# Reading the interface between a minibinder and a bacterial ATP-binding protein

The target is an ATP-binding protein from bacteria. Its site combines helices and loops, presenting aromatic, aliphatic and charged side chains to a helical minibinder of 80 residues.

Target sequence: MSTIIEDLLKHSGPLAVMMCGVAGSGKTTFAQQLEKEGFTRLSIDEEIWAVHGRFGIDYREEEYEKFKEEAETKLQKQLEELIRNRKSVVIDFSFWQRARRNTYKQLIEEAGGEWKLIYLKVHPDELRKRLKIRSKRFDANAAFPITEEILSAFLKGFEVPSDEGEIVIET

Starting binder: MSAVEQAFRRYREVAAKNPNKVYRMASIARKLVAIEKNPNPSEEQKAEYEKLIKQFADLLYELGPEEIEAVQAFVAAEQQ

Computed backbone of the complex, before any changes:
Amino acid sequence: MSTIIEDLLKHSGPLAVMMCGVAGSGKTTFAQQLEKEGFTRLSIDEEIWAVHGRFGIDYREEEYEKFKEEAETKLQKQLEELIRNRKSVVIDFSFWQRARRNTYKQLIEEAGGEWKLIYLKVHPDELRKRLKIRSKRFDANAAFPITEEILSAFLKGFEVPSDEGEIVIET
Amino acid sequence: MSAVEQAFRRYREVAAKNPNKVYRMASIARKLVAIEKNPNPSEEQKAEYEKLIKQFADLLYELGPEEIEAVQAFVAAEQQ
């Protein structure tokens, strides 16, 4: 990991780093390390928080999807401006969908930038262990467990990068 | 401190660091629990339940074990 960050810092010219990984993979920590070294870090939830505040407290829950779309649109314009101004950026999004990864690669390239896709890989068995999955029945004192149904939806929804130019870091 | 009070305190701690995602997961969890308590859900409730399951799974990409456990304990404590 530190060797990969050192290589990213040595990159000639500005770089747009795209973060890909599940929760517990170290994605935000990696992005924050780059931010500490001078990269601008883009985060949808931090943008929403800065402009609108707290979900369900400072705005109605039904407004979240609209605010998320507004925030992402603004961050895309900021990304293009950063690239055109030759600034390095780390895009601290989840990037679990291939189509979204392709959209951002194209946006970066059209702005005249270079990108690197960092995939923080966690083995599925290790991920189950880290999430401490409780597979059994709702009891009187449990609101809800993470069920196999939820886990299945989670595992099936993550589109693992392959032949996308990804740099794989096993965690 | 009681288990209920510890759950509320822990929830506030994780929410302070990641408010939008933690509050959203708690909201989804409450709605899932509410539908699960109905032994004869309507077709509309069944459709909403499937939507909520997907939304919850999407947040599992973005929240770690500490936040997830804190939300679970908080929602469980609210049921008391």

Every structure and outcome here comes from computation, with nothing measured in a laboratory. Each trial changes the binder and is compared with the running best, which at first is the starting design.

## Helices 2 and 3 and their neighboring loops

What does Leu63Phe do in the loop after binder helix 3, where leucine only grazes the target's Ala23? The calculation disfavors it and yields no reliable arrangement of the complex. The rigid ring may be hard to fit into this turn.

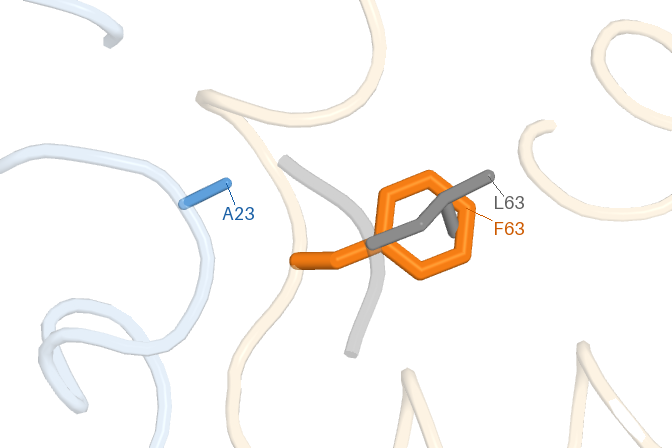
Leu63Phe near target Ala23, with the old side chain in gray, the new one in orange and the target in blue. Each close-up shows one of several predicted models, with close polar atoms joined by dashes; the text counts only contacts that most of the models share.

How do Asn20Tyr and Leu60Phe fare together? Binder Asn20 rests against target Phe55 and hydrogen-bonds to its backbone, while Leu60 meets target Ile146 and Phe154. The pair is predicted to bind more weakly, and its placement is uncertain. Either ring could crowd its surroundings.

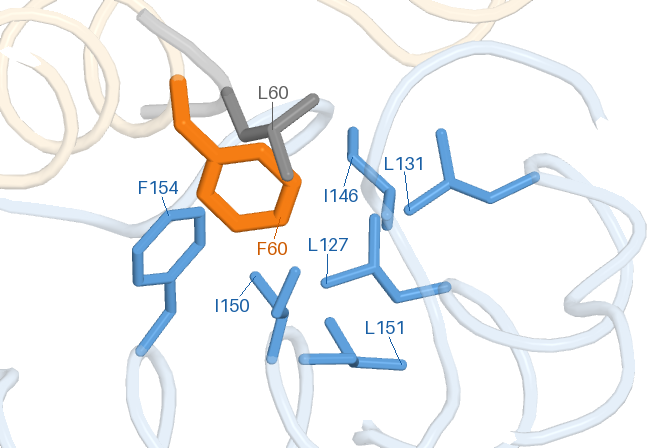
Leu60Phe among target Leu131, Ile146, Ile150 and Phe154.

Does Asn18Ser matter, at a loop position with no lasting target contact? Predicted affinity is about the same. Serine brushes target Asp45, and binder Met25 picks up target Phe144, but the change is not kept. Either small polar residue seems acceptable here.

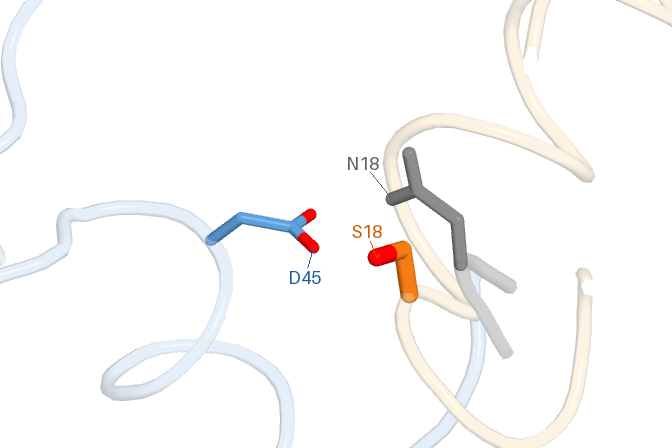
Asn18Ser beside target Asp45.

What follows from Ser27Asn in helix 2, where serine hydrogen-bonds to target Glu61? The predicted effect is negative, with no dependable structure to inspect. Asparagine can also donate a hydrogen bond, but its longer reach may not match the spacing.

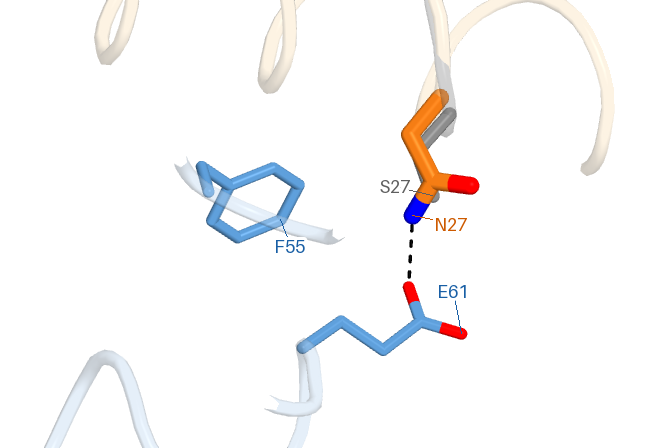
Ser27Asn with target Phe55 and Glu61.

And Pro19Arg, replacing a loop proline that lies against target Trp49? The calculation shows no clear preference, so proline stays. Arginine keeps the tryptophan contact and adds a salt bridge to target Glu46. Such a bridge may barely repay the cost of pulling both charges from water.

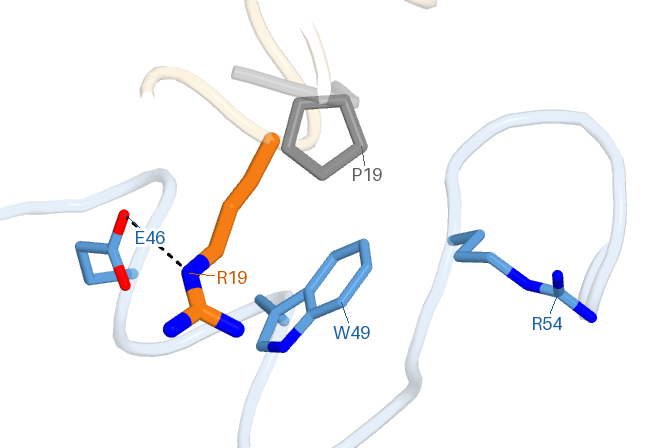
Pro19Arg near target Glu46, Trp49 and Arg54.

How does the complex respond to Phe56Val in helix 3, where the ring touches target Phe144, Ile146 and Ile150? The predicted effect is neutral, and phenylalanine remains. Valine no longer reaches Ile146 but retains the other partners, suggesting that a smaller hydrophobic group is enough.

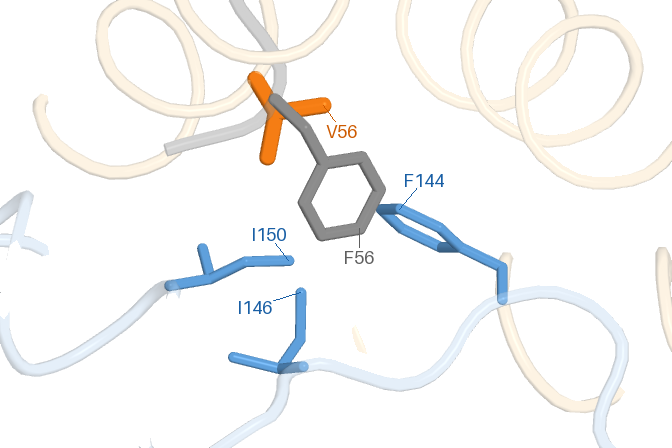
Phe56Val facing target Phe144, Ile146 and Ile150.

What about Ala29Arg with Ile53Phe? The alanine sits against target Phe144, and the isoleucine against target Ile150. This combination is predicted to destabilize the complex, and no trustworthy binding geometry emerges. Added bulk or charge may disturb these hydrophobic contacts, though neither change is tested alone.

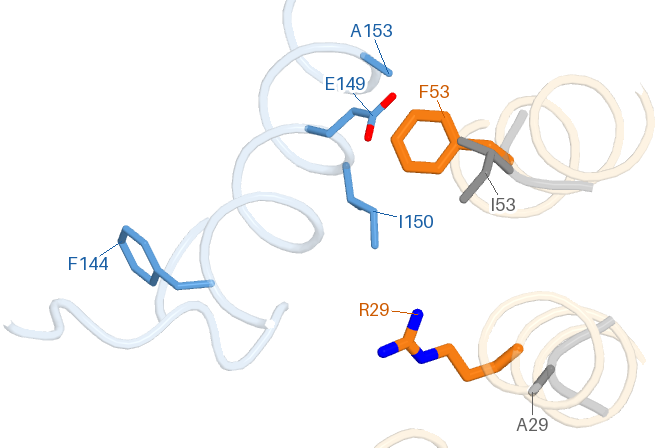
Ala29Arg and Ile53Phe with target Phe144, Glu149, Ile150 and Ala153.

What happens when Lys21Leu accompanies Gly64Pro? Lys21, at the start of binder helix 2, forms a salt bridge with target Asp45, while the loop glycine has no consistent partner. Predicted affinity is lower, and the new contacts cannot be read reliably. The pair removes a charge and stiffens a turn at once, so this trial cannot assign the cost.

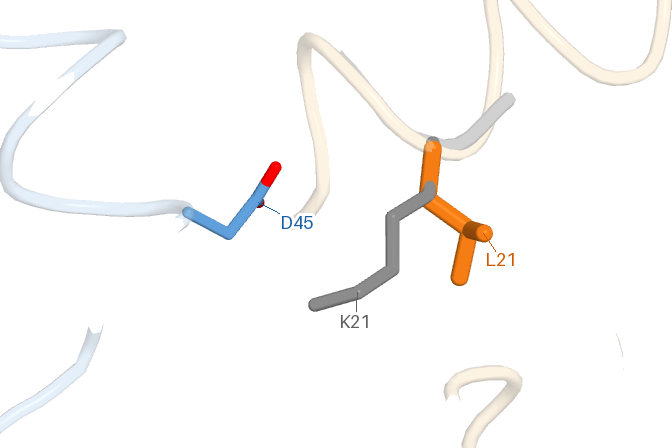
Lys21Leu beside target Asp45.

How do the adjacent changes Asn20Ser and Lys21Pro play out, given that the original residues engage target Phe55 and Asp45, respectively? They are disfavored by the calculation, which cannot place the binder with confidence. Serine may fall short of the target backbone, or proline may redirect the entry into helix 2.

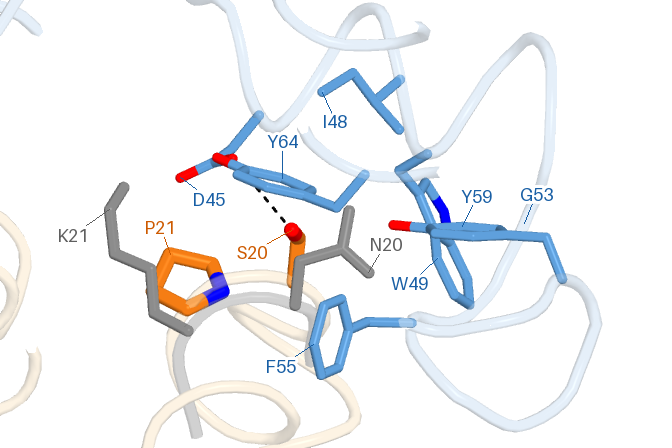
Asn20Ser and Lys21Pro near target Asp45, Trp49, Phe55 and Tyr59.

What does Tyr61Phe reveal about the hydroxyl on this helix 3 residue? The tyrosine nestles among target Trp96, Phe154 and Phe158, hydrogen-bonding to the backbone of the latter two. Predicted binding is essentially unchanged, and tyrosine is retained. Phenylalanine loses those bonds but keeps the aromatic neighbors and adds target Val22, so the ring probably does most of the work.

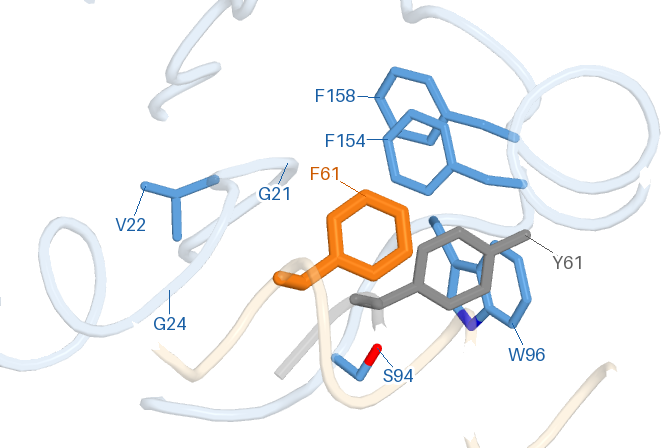
Tyr61Phe among target Val22, Trp96, Phe154 and Phe158.

Back in helix 2, what comes of Tyr23Phe plus Arg24Leu? The tyrosine touches target Arg54, Phe55 and Ile57. The arginine lies along target Phe55 and Tyr64, hydrogen-bonding to the latter. The variant is predicted to bind more weakly, without a settled orientation. Losing arginine's reach and polar tip is a plausible cause, although the missing hydroxyl could contribute.

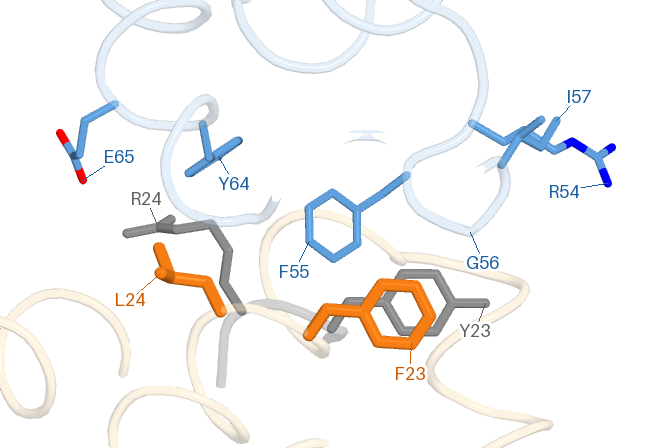
Tyr23Phe and Arg24Leu with target Arg54, Phe55, Ile57 and Tyr64.

## The end of helix 4

What is the effect of Ala76Gly, which removes a methyl group from a residue touching target Ala142? It is strongly favored by the calculation and becomes the running best. Glycine only skims target Ala142, Ala143 and Phe144, while binder Gln72 gains a backbone-to-backbone hydrogen bond with Phe144. Glycine usually costs helix stability, but here it may let the target loop settle closer.

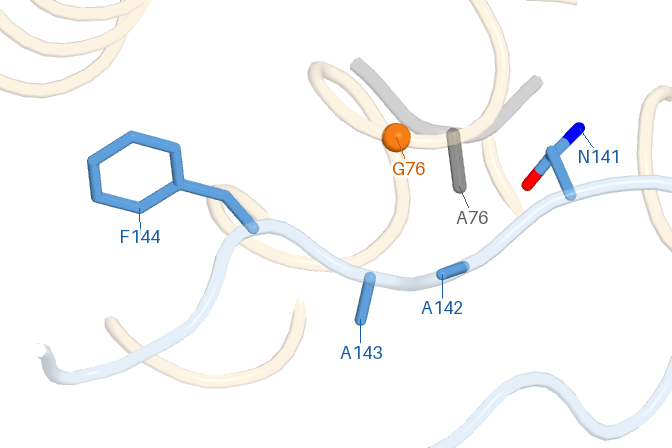
Ala76Gly beside target Asn141, Ala142, Ala143 and Phe144.

## The entry to helix 2

With Gly76 in place, how does Lys21Leu fare alone, replacing the salt bridge to target Asp45? The design is predicted to bind more tightly, and leucine is carried forward. It rests against Asp45, while binder Asn20 gains a hydrogen bond to that residue's backbone and binder Pro19 reaches target Arg54.

Leucine is no natural partner for a carboxylate, so the benefit may come from how the adjoining loop sits. The result also casts suspicion on Gly64Pro in the earlier pairing, though that design still had Ala76.

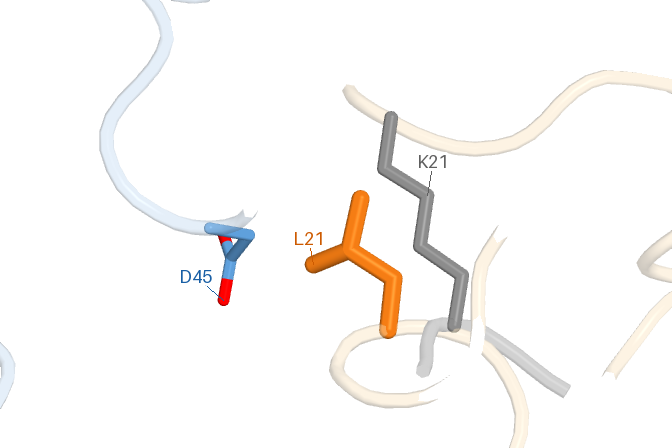
Lys21Leu and target Asp45.

What does Asn20Met do next door? In the running best, asparagine hydrogen-bonds to the target backbone at Asp45, Gly53 and Phe55, and to target Tyr59. Predicted affinity is far lower. Methionine finds hydrophobic company in target Ile48, Phe55, Tyr64 and Phe67 but makes none of those bonds. This spot appears to need a compact group that can satisfy the target's polar atoms.

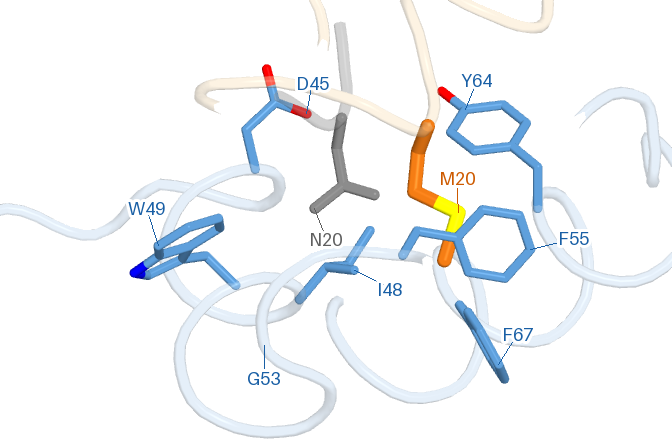
Asn20Met among target Asp45, Ile48, Gly53, Phe55, Tyr64 and Phe67.

## Along helix 4

How do Ile68Glu and Gly76Met act together? The isoleucine now just grazes target Ala23, and the glycine lightly meets the target loop from Ala142 to Phe144. The predicted effect is strongly negative. Methionine presses against target Ala142 and Ala143, while glutamate brushes target Leu131 and Ile146. Bulk at position 76 may hold the loop away, and a charge beside hydrophobic residues may add its own penalty.

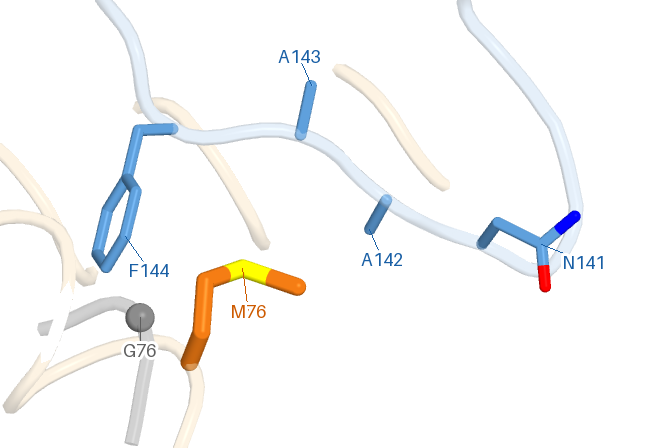
Gly76Met beside target Asn141, Ala142, Ala143 and Phe144.

## The loop before helix 2

What if Pro19Glu replaces the proline that now touches target Trp49 and Arg54? It is predicted to destabilize the complex greatly, leaving no credible bound structure. Since arginine is tolerated here in the starting design, losing proline seems an incomplete explanation. Repulsion from target Asp45 and Glu46 would fit both results.

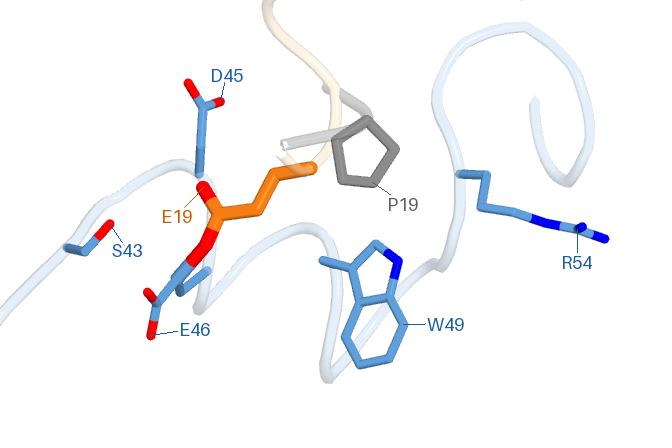
Pro19Glu near target Asp45, Glu46, Trp49 and Arg54.

## Across the helical bundle

What results from Tyr23Pro together with Leu60Met? The tyrosine lies against target Arg54, Phe55 and Ile57. The leucine contacts target Ile146 and Phe154 and shares a backbone hydrogen bond with target Ala23. The pair is predicted to stabilize the complex, and both changes join the running best.

Methionine spreads across target Leu131, Ile146, Ile150 and Phe154. Proline keeps only target Phe55, whose backbone now bonds to that of binder Pro19, while binder Asn20 lets go of target Asp45. A flexible chain may fill the hydrophobic patch better, and proline can suit a helix's first turn, but neither can be credited separately.

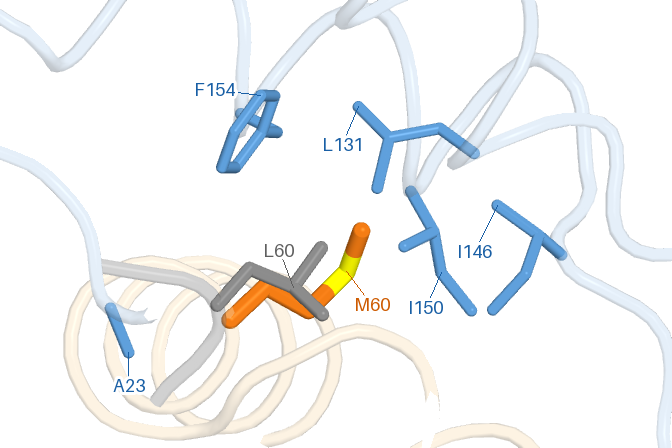
Leu60Met with target Ala23, Leu131, Ile146, Ile150 and Phe154.

Where do Ala7Gly and Phe56Trp lead? The alanine, in helix 1, has no regular target contact, while the phenylalanine meets target Phe144, Ile146 and Ile150. The calculation strongly disfavors the pair. Glycine remains out of contact, and tryptophan loses Ile146. Valine loses that partner without penalty, so the contacts do not explain the drop. Crowding by tryptophan or a less stable helix 1 could be responsible.

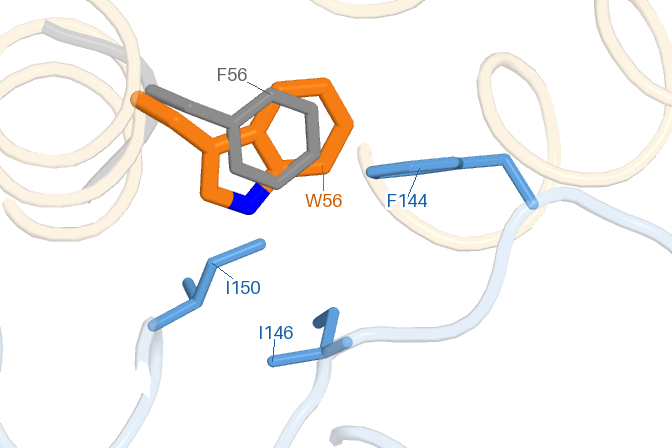
Phe56Trp facing target Phe144, Ile146 and Ile150.

## The whole interface

The best design overall carries Lys21Leu, Tyr23Pro, Leu60Met and Ala76Gly. It is predicted to bind far more tightly than the start, with a confidently modelled interface.

Final binder: MSAVEQAFRRYREVAAKNPNLVPRMASIARKLVAIEKNPNPSEEQKAEYEKLIKQFADLMYELGPEEIEAVQAFVGAEQQ

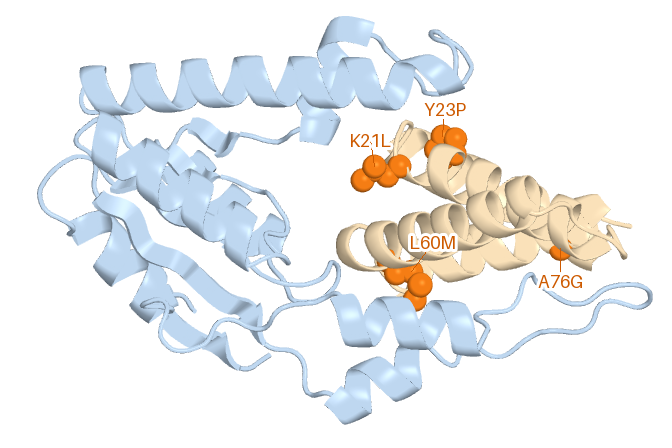
The final complex, with the target in pale blue, the binder in pale orange and the side chains that differ from the start as orange spheres.

The predictions favor a binder that pairs a polar anchor with a broad hydrophobic face. The anchor is Asn20, hydrogen-bonded to the target loop around Phe55, with binder Arg24 and Ser27 engaging target Glu65 and Glu61 nearby. Leucine is preferred to lysine at binder position 21, despite the lost salt bridge.

On helix 3, the favored pattern is an aromatic ring at 61 against target Trp96, Phe154 and Phe158, a hydrophobic residue such as phenylalanine or valine at 56, and methionine at 60, tested only alongside Pro23. Helix 4 does best with glycine at 76 and the backbone of Gln72 bonded to target Phe144.

The predictions argue against glutamate at binder position 19, methionine at 20, asparagine at 27 and phenylalanine at 63. Paired changes suggest, less firmly, avoiding extra bulk at 29, 53, 56 or 76, a ring at 60, proline at 64, a negative charge at 68 and the loss of Arg24.